The surface this nanobody covers on the phosphocarrier protein HPr from Chlamydiales is a largely hydrophobic helical patch beside a more polar strand. All structures and binding outcomes here come from computational prediction, and none has been tested experimentally.

Target: MKKFSFAVTVTSPQGLHTRPATFIVKLLKGFSSTVTFTFNGETVNAKSVMNILLLAADQNSKIEVTVEGSDADLLKESLIKVFEQGFMERCNGG

Starting nanobody: QVQLVESGGGLVQAGGSLRLSCAVSGRTSSIKLIGWFRQAPGKEREFVATIPWRIPYALYADSVKGRFTISRDTAKNMVFLQMNSLKIEDTALYYCAVAVRVRDGDPYSEGFYDYWGQGTQVTVSS

Structure prediction before any mutation:
Amino acid sequence: MKKFSFAVTVTSPQGLHTRPATFIVKLLKGFSSTVTFTFNGETVNAKSVMNILLLAADQNSKIEVTVEGSDADLLKESLIKVFEQGFMERCNGG
Amino acid sequence: QVQLVESGGGLVQAGGSLRLSCAVSGRTSSIKLIGWFRQAPGKEREFVATIPWRIPYALYADSVKGRFTISRDTAKNMVFLQMNSLKIEDTALYYCAVAVRVRDGDPYSEGFYDYWGQGTQVTVSS
């Protein structure tokens, strides 16, 4: 079982609001690894939309992601891509 | 350190409406999440609805979706549960609850919440 941490940056102009939070949870539920987000000293289960929203992470927030499980490397790769691509915000970012 | 007082319960006929209120006092600046739970006789307390104090994103139990609406007035430190189209199975003691910290856990679970009111009884008759 691998366990490690890495950082992602929120690029969405409105932060981790309902749409990106829902997208993240949908993605993460496809993995067996446990995953938490830490921001401003608060750590939450990232497989819960409410928990992500309670972080109140705005644009440019740096989030520490901790993953543990057999598919943790694949989870990391997928999650980094989603954060780098702005949560598929082509509809919002034009 | 946070006190909760529910009100607005009572006897109502099936199909009717009722609005519950929850007055919140004490260290209200620490509130992260507020919710409503209910407990029918002989049953475990169950989740009804929750909303973050500062974010307009409410979650509801499937059994109440479309019928109940949670809201809050942060300036007045009040929380509300509007209950429409009431059914006999909605009969329960209704509790207001708050979480003052984000923790590892499920906000549908009562263990996520730190402070509880004493409850207000809702009785739905045919």

Numbering runs sequentially along each chain rather than following an antibody scheme. The target's helical patch comprises T18, V49, M50, N51, L53 and L54, and its strand runs from E42 to N45. Each candidate mutates the parent, the best nanobody so far, and is compared with it.

The first candidate is D104N, in CDR3, where the aspartate only grazes the target's T43 and N45. The predicted effect is neutral, and the parent stays. N104 forms a backbone-to-backbone hydrogen bond with the target's T43, but that brings no evident benefit.

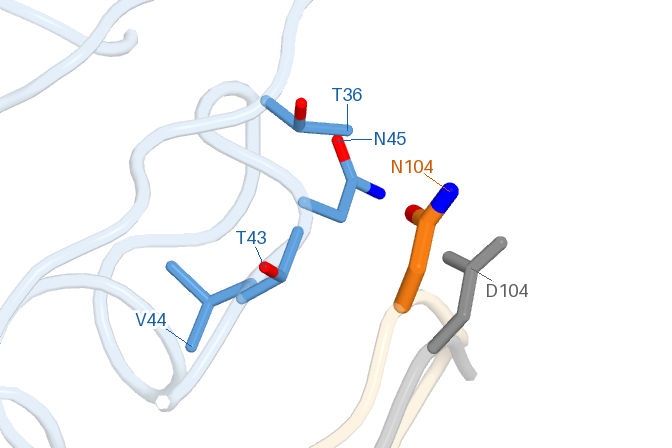
D104N beside the target's T43, V44 and N45, with the old side chain gray, the new one orange and target residues blue. These views use one predicted model apiece and draw its polar contacts as dashes; the text follows the consensus of the predictions, so the two can differ.

Next comes V102A/Y113F, both in CDR3. V102 rests against the target's E42, V44 and L54, while Y113 has no lasting contact. The predicted effect is positive, making this the parent. A102 keeps touching E42 and L54 and adds a backbone hydrogen bond to E42. The binder's D104 now pairs with the target's T43 backbone, and its K32 bonds to the L54 backbone. A smaller residue may let the loop sit closer, though F113, still off the interface, could contribute.

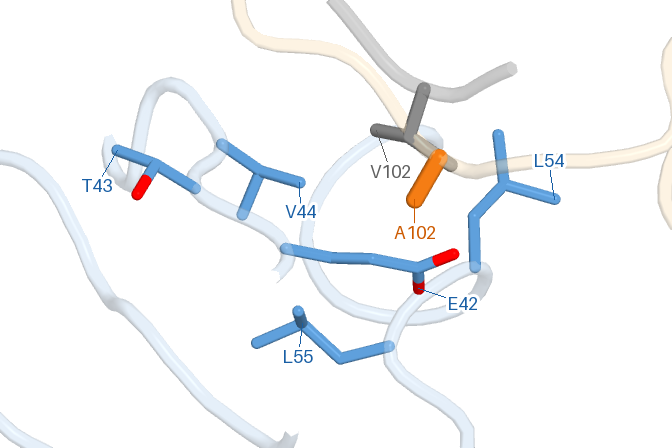
V102A among the target's E42, V44 and L54.

I55V/D104N/G105W spans CDR2 and CDR3. I55 touches the target's L53, D104 hydrogen-bonds to the backbones of T43 and N45, and G105 bonds through its own backbone to N51. Here the predicted effect is positive, and all three mutations carry forward. The new residues preserve those interactions, and the binder's R103 adds a backbone bond to the target's N51. Replacing glycine may stiffen the loop, but no mutation can be credited individually.

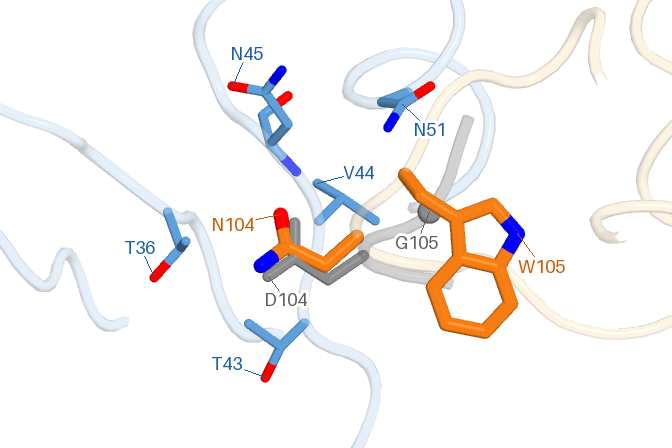
D104N and G105W with the target's T43, V44, N45 and N51.

W105L replaces a tryptophan whose contact is a backbone bond to the target's N51. With a positive predicted effect, it becomes the parent. L105 keeps that bond, while the binder's R103 loses its bond to N51 and V55 its contact with the target's L53. The contacts do not explain the gain.

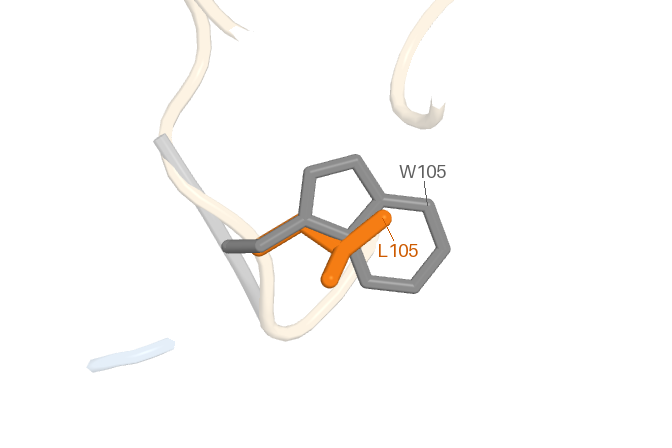
W105L, with no target residue close enough to be drawn.

In T50V/P52F/N104M, the binder's T50 and P52, in CDR2, both touch the target's M50, and P52 also meets L54. N104 lies along the target's strand. The predicted effect is strongly negative, and no reliable binding arrangement emerges. Phenylalanine may crowd the helix, or methionine may suit the polar strand poorly.

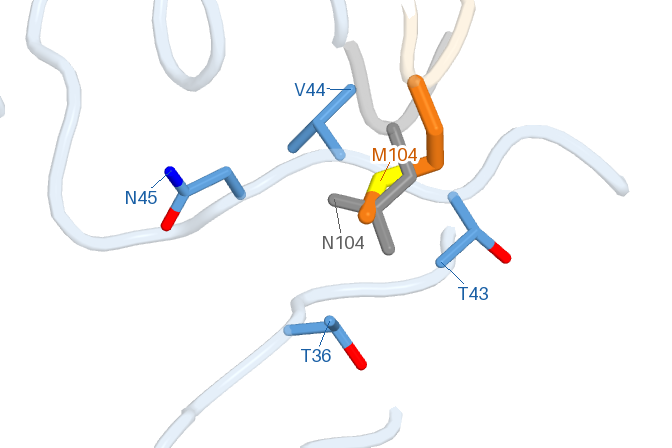
N104M alongside the target's T43, V44 and N45.

L33G/L59N/P107L changes a residue in each CDR. All three touch the target's M50, and L33 also reaches L54. This candidate has a strongly negative predicted effect and cannot be placed on the target with confidence. Removing both leucines probably strips nonpolar cover from M50, and losing the proline may loosen CDR3.

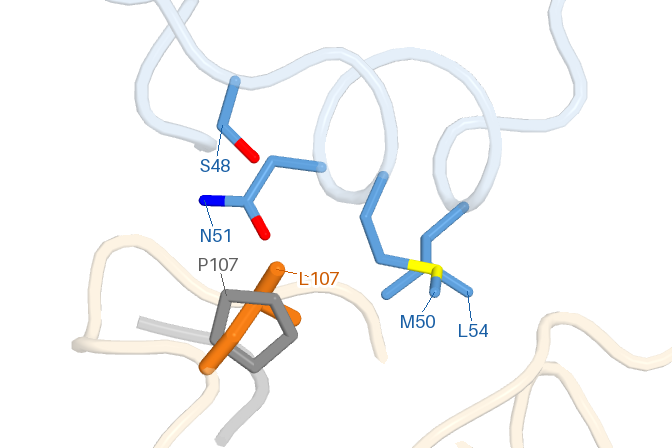
P107L near the target's S48, M50, N51 and L54.

Y57N/L59S/R101T alters a CDR2 tyrosine that spans the target's T18, V49, M50 and L53, a leucine against M50, and a CDR3 arginine that skims G41 and E42. The predicted effect is strongly negative. N57 reaches only L53, and S59 scarcely meets M50. T101 settles against E42 and the binder's P107 against N51, but these gains apparently cannot offset uncovering the hydrophobic patch.

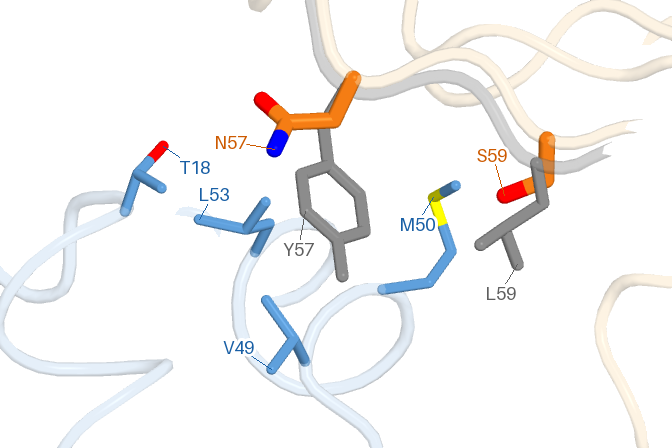
Y57N and L59S facing the target's T18, V49, M50 and L53.

A102T changes only the alanine that sits against the target's E42 and L54 and bonds to E42 through the backbone. For this small addition, the predicted effect is strongly negative. T102 hydrogen-bonds to E42 and also touches V44. However, the binder's N104 loses its T43 backbone pairing and V44 contact, and K32 loses its bond to L54. Since those hydrogen bonds were also absent with valine here, a branched side chain plausibly holds the loop away.

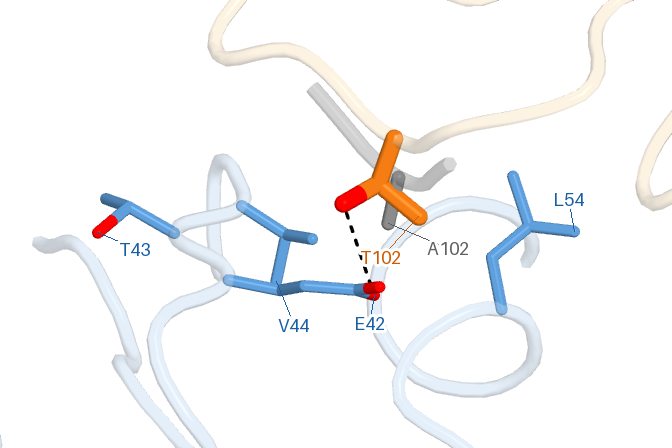
A102T between the target's E42, V44 and L54.

L33F puts an aromatic ring in place of the CDR1 leucine lying on the target's M50 and L54. Its predicted effect is strongly negative, leaving no dependable model of the complex. Both residues are hydrophobic, so size or shape is the likely obstacle.

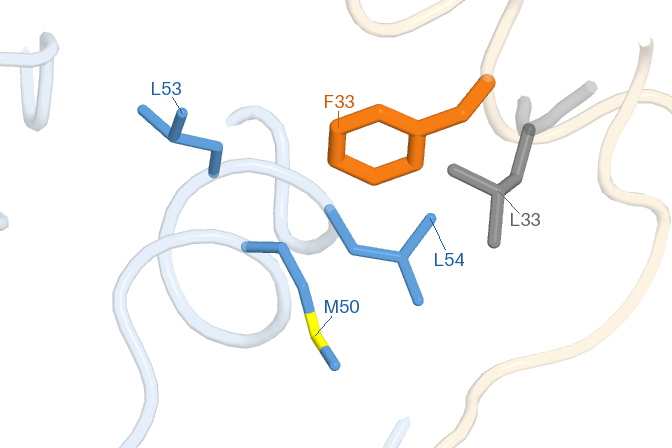
L33F opposite the target's M50, L53 and L54.

K32F/A102W changes two residues that each meet the target's E42 and L54, with K32 forming a salt bridge to the glutamate. The predicted effect of the pair is strongly negative, and the nanobody's position becomes uncertain. The missing charge pair or the tryptophan's bulk could be responsible.

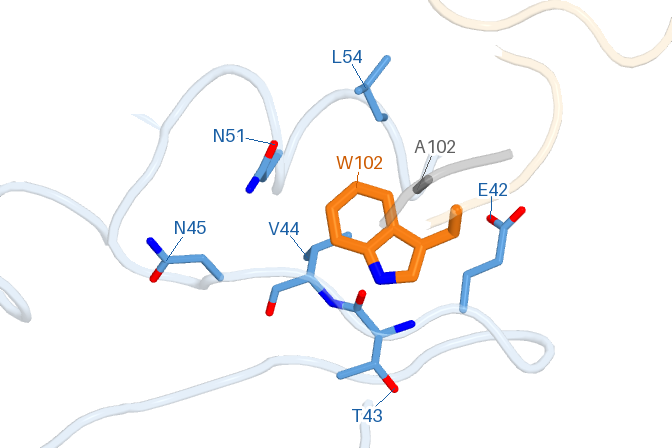
A102W laid onto the parent's pose, near the target's E42, V44, N51 and L54.

L33R/F112R substitutes arginine for the leucine on the target's M50 and L54 and for a CDR3 phenylalanine on L54. The result is a strongly negative predicted effect, without a convincing docked structure. Burying charges against nonpolar side chains is probably costly.

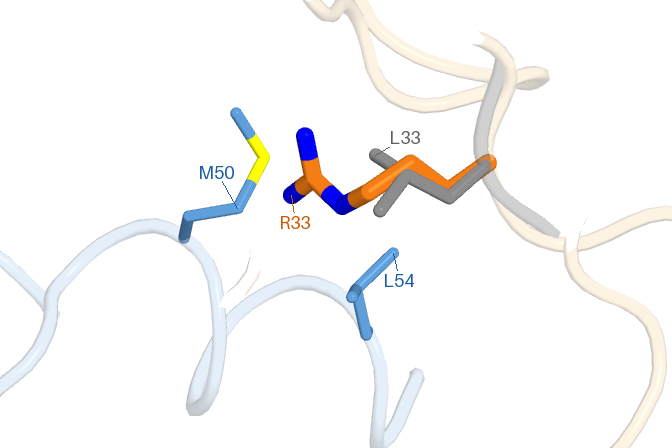
L33R laid onto the parent's pose, beside the target's M50 and L54.

In L59G/N104G/L105H, the outgoing residues contact the target's M50, the T43 to N45 stretch and N51, respectively. The predicted effect is strongly negative. Each replacement makes only a glancing contact, and the hydrogen bonds from positions 104 and 105 disappear. The binder's V55 and P107 pick up contacts with the target's L53 and N51, but a more flexible CDR3 and less cover on M50 may outweigh them.

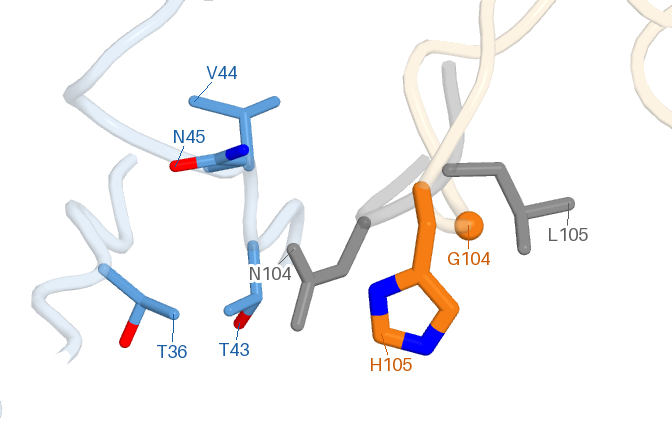
N104G and L105H, with the target's T36, T43, V44 and N45.

Y108E/F112Y lies within CDR3, where Y108 has no persistent target contact and F112 leans on the target's L54. The predicted effect is positive, and this becomes the parent. Y112 stays on L54 and gains a hydrogen bond to the target's N51, which the binder's P107 now touches too. Tyrosine seems suited to this boundary between nonpolar and polar surface, although E108, which remains off the target, may help indirectly.

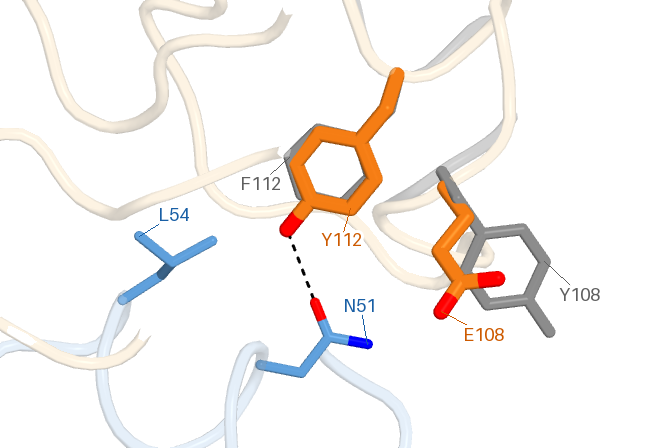
F112Y and Y108E, with the target's N51 and L54.

K32P/Y112I replaces the lysine bonded to the target's E42 and L54 backbone, along with the tyrosine on N51 and L54. Together they have a strongly negative predicted effect, and no trustworthy binding mode is found. Neither new side chain can supply those polar interactions, and proline may also distort CDR1.

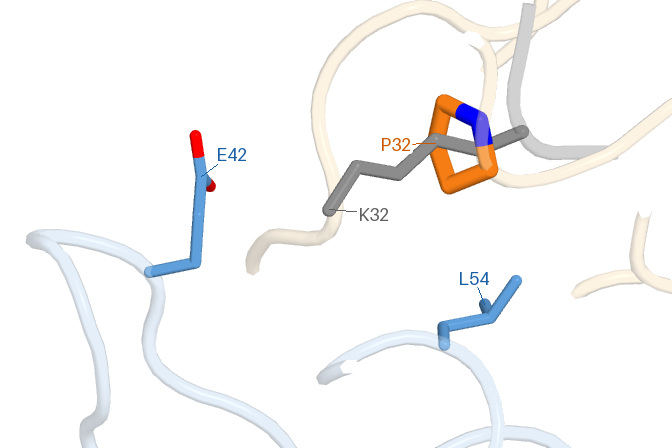
K32P next to the target's E42 and L54.

A102F changes the alanine tucked against the target's E42 and L54. The predicted effect is strongly negative, with the complex left poorly defined. As with threonine, the likely explanation is a shortage of room.

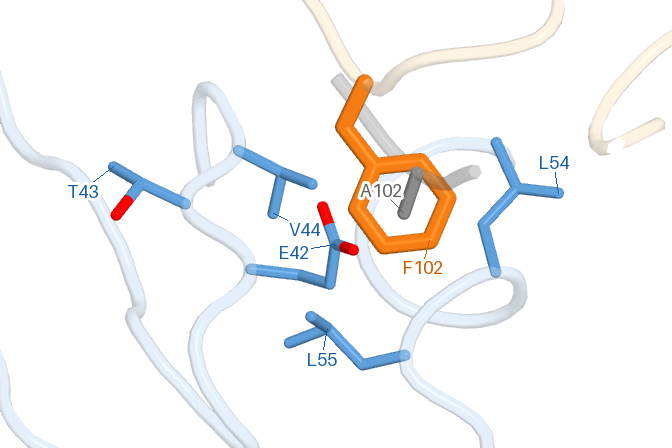
A102F amid the target's E42, V44, L54 and L55.

L33I/P52N/Y57R alters the leucine and proline that share the target's M50 and L54, plus the tyrosine reaching across T18, V49, M50 and L53. A strongly negative predicted effect follows, and no placement is credible. Polar asparagine and charged arginine probably cover this patch badly, while the isoleucine's part cannot be separated out.

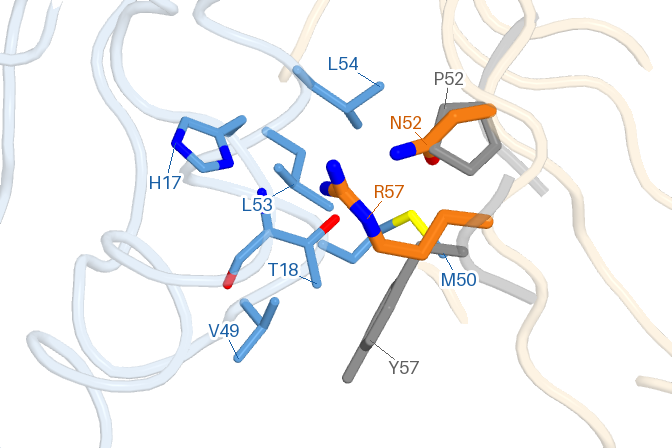
Y57R and P52N laid onto the parent's pose, over the target's T18, V49, M50, L53 and L54.

The best design overall is therefore the Y108E/F112Y candidate, which carries I55V/V102A/D104N/G105L/Y108E/F112Y/Y113F relative to the start. Its predicted binding is far better than the starting nanobody's, with moderate confidence in the modelled interface.

Final nanobody: QVQLVESGGGLVQAGGSLRLSCAVSGRTSSIKLIGWFRQAPGKEREFVATIPWRVPYALYADSVKGRFTISRDTAKNMVFLQMNSLKIEDTALYYCAVAVRARNLDPESEGYFDYWGQGTQVTVSS

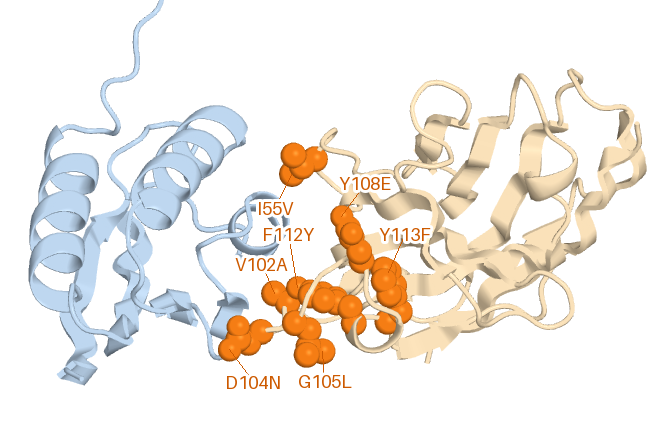
The final complex, with the target pale blue, the binder pale orange and side chains that differ from the start as orange spheres.

On this target, the predictions favor close-fitting nonpolar cover over M50, L53 and L54, supplied by the binder's L33, P52, V55, Y57, L59 and P107. Along the target's strand they favor alanine at binder position 102, an asparagine or aspartate at 104 that pairs with the T43 backbone, and K32 opposite E42. At the target's N51, they favor a backbone bond from position 105, where leucine does better than tryptophan, and a tyrosine at 112 that also covers L54.

Single mutations give the clearest warnings, against phenylalanine at binder position 33 and against threonine or phenylalanine at 102. Combined mutations suggest, less directly, avoiding charged or small polar residues over the hydrophobic patch, glycine at 104, and loss of the lysine at 32.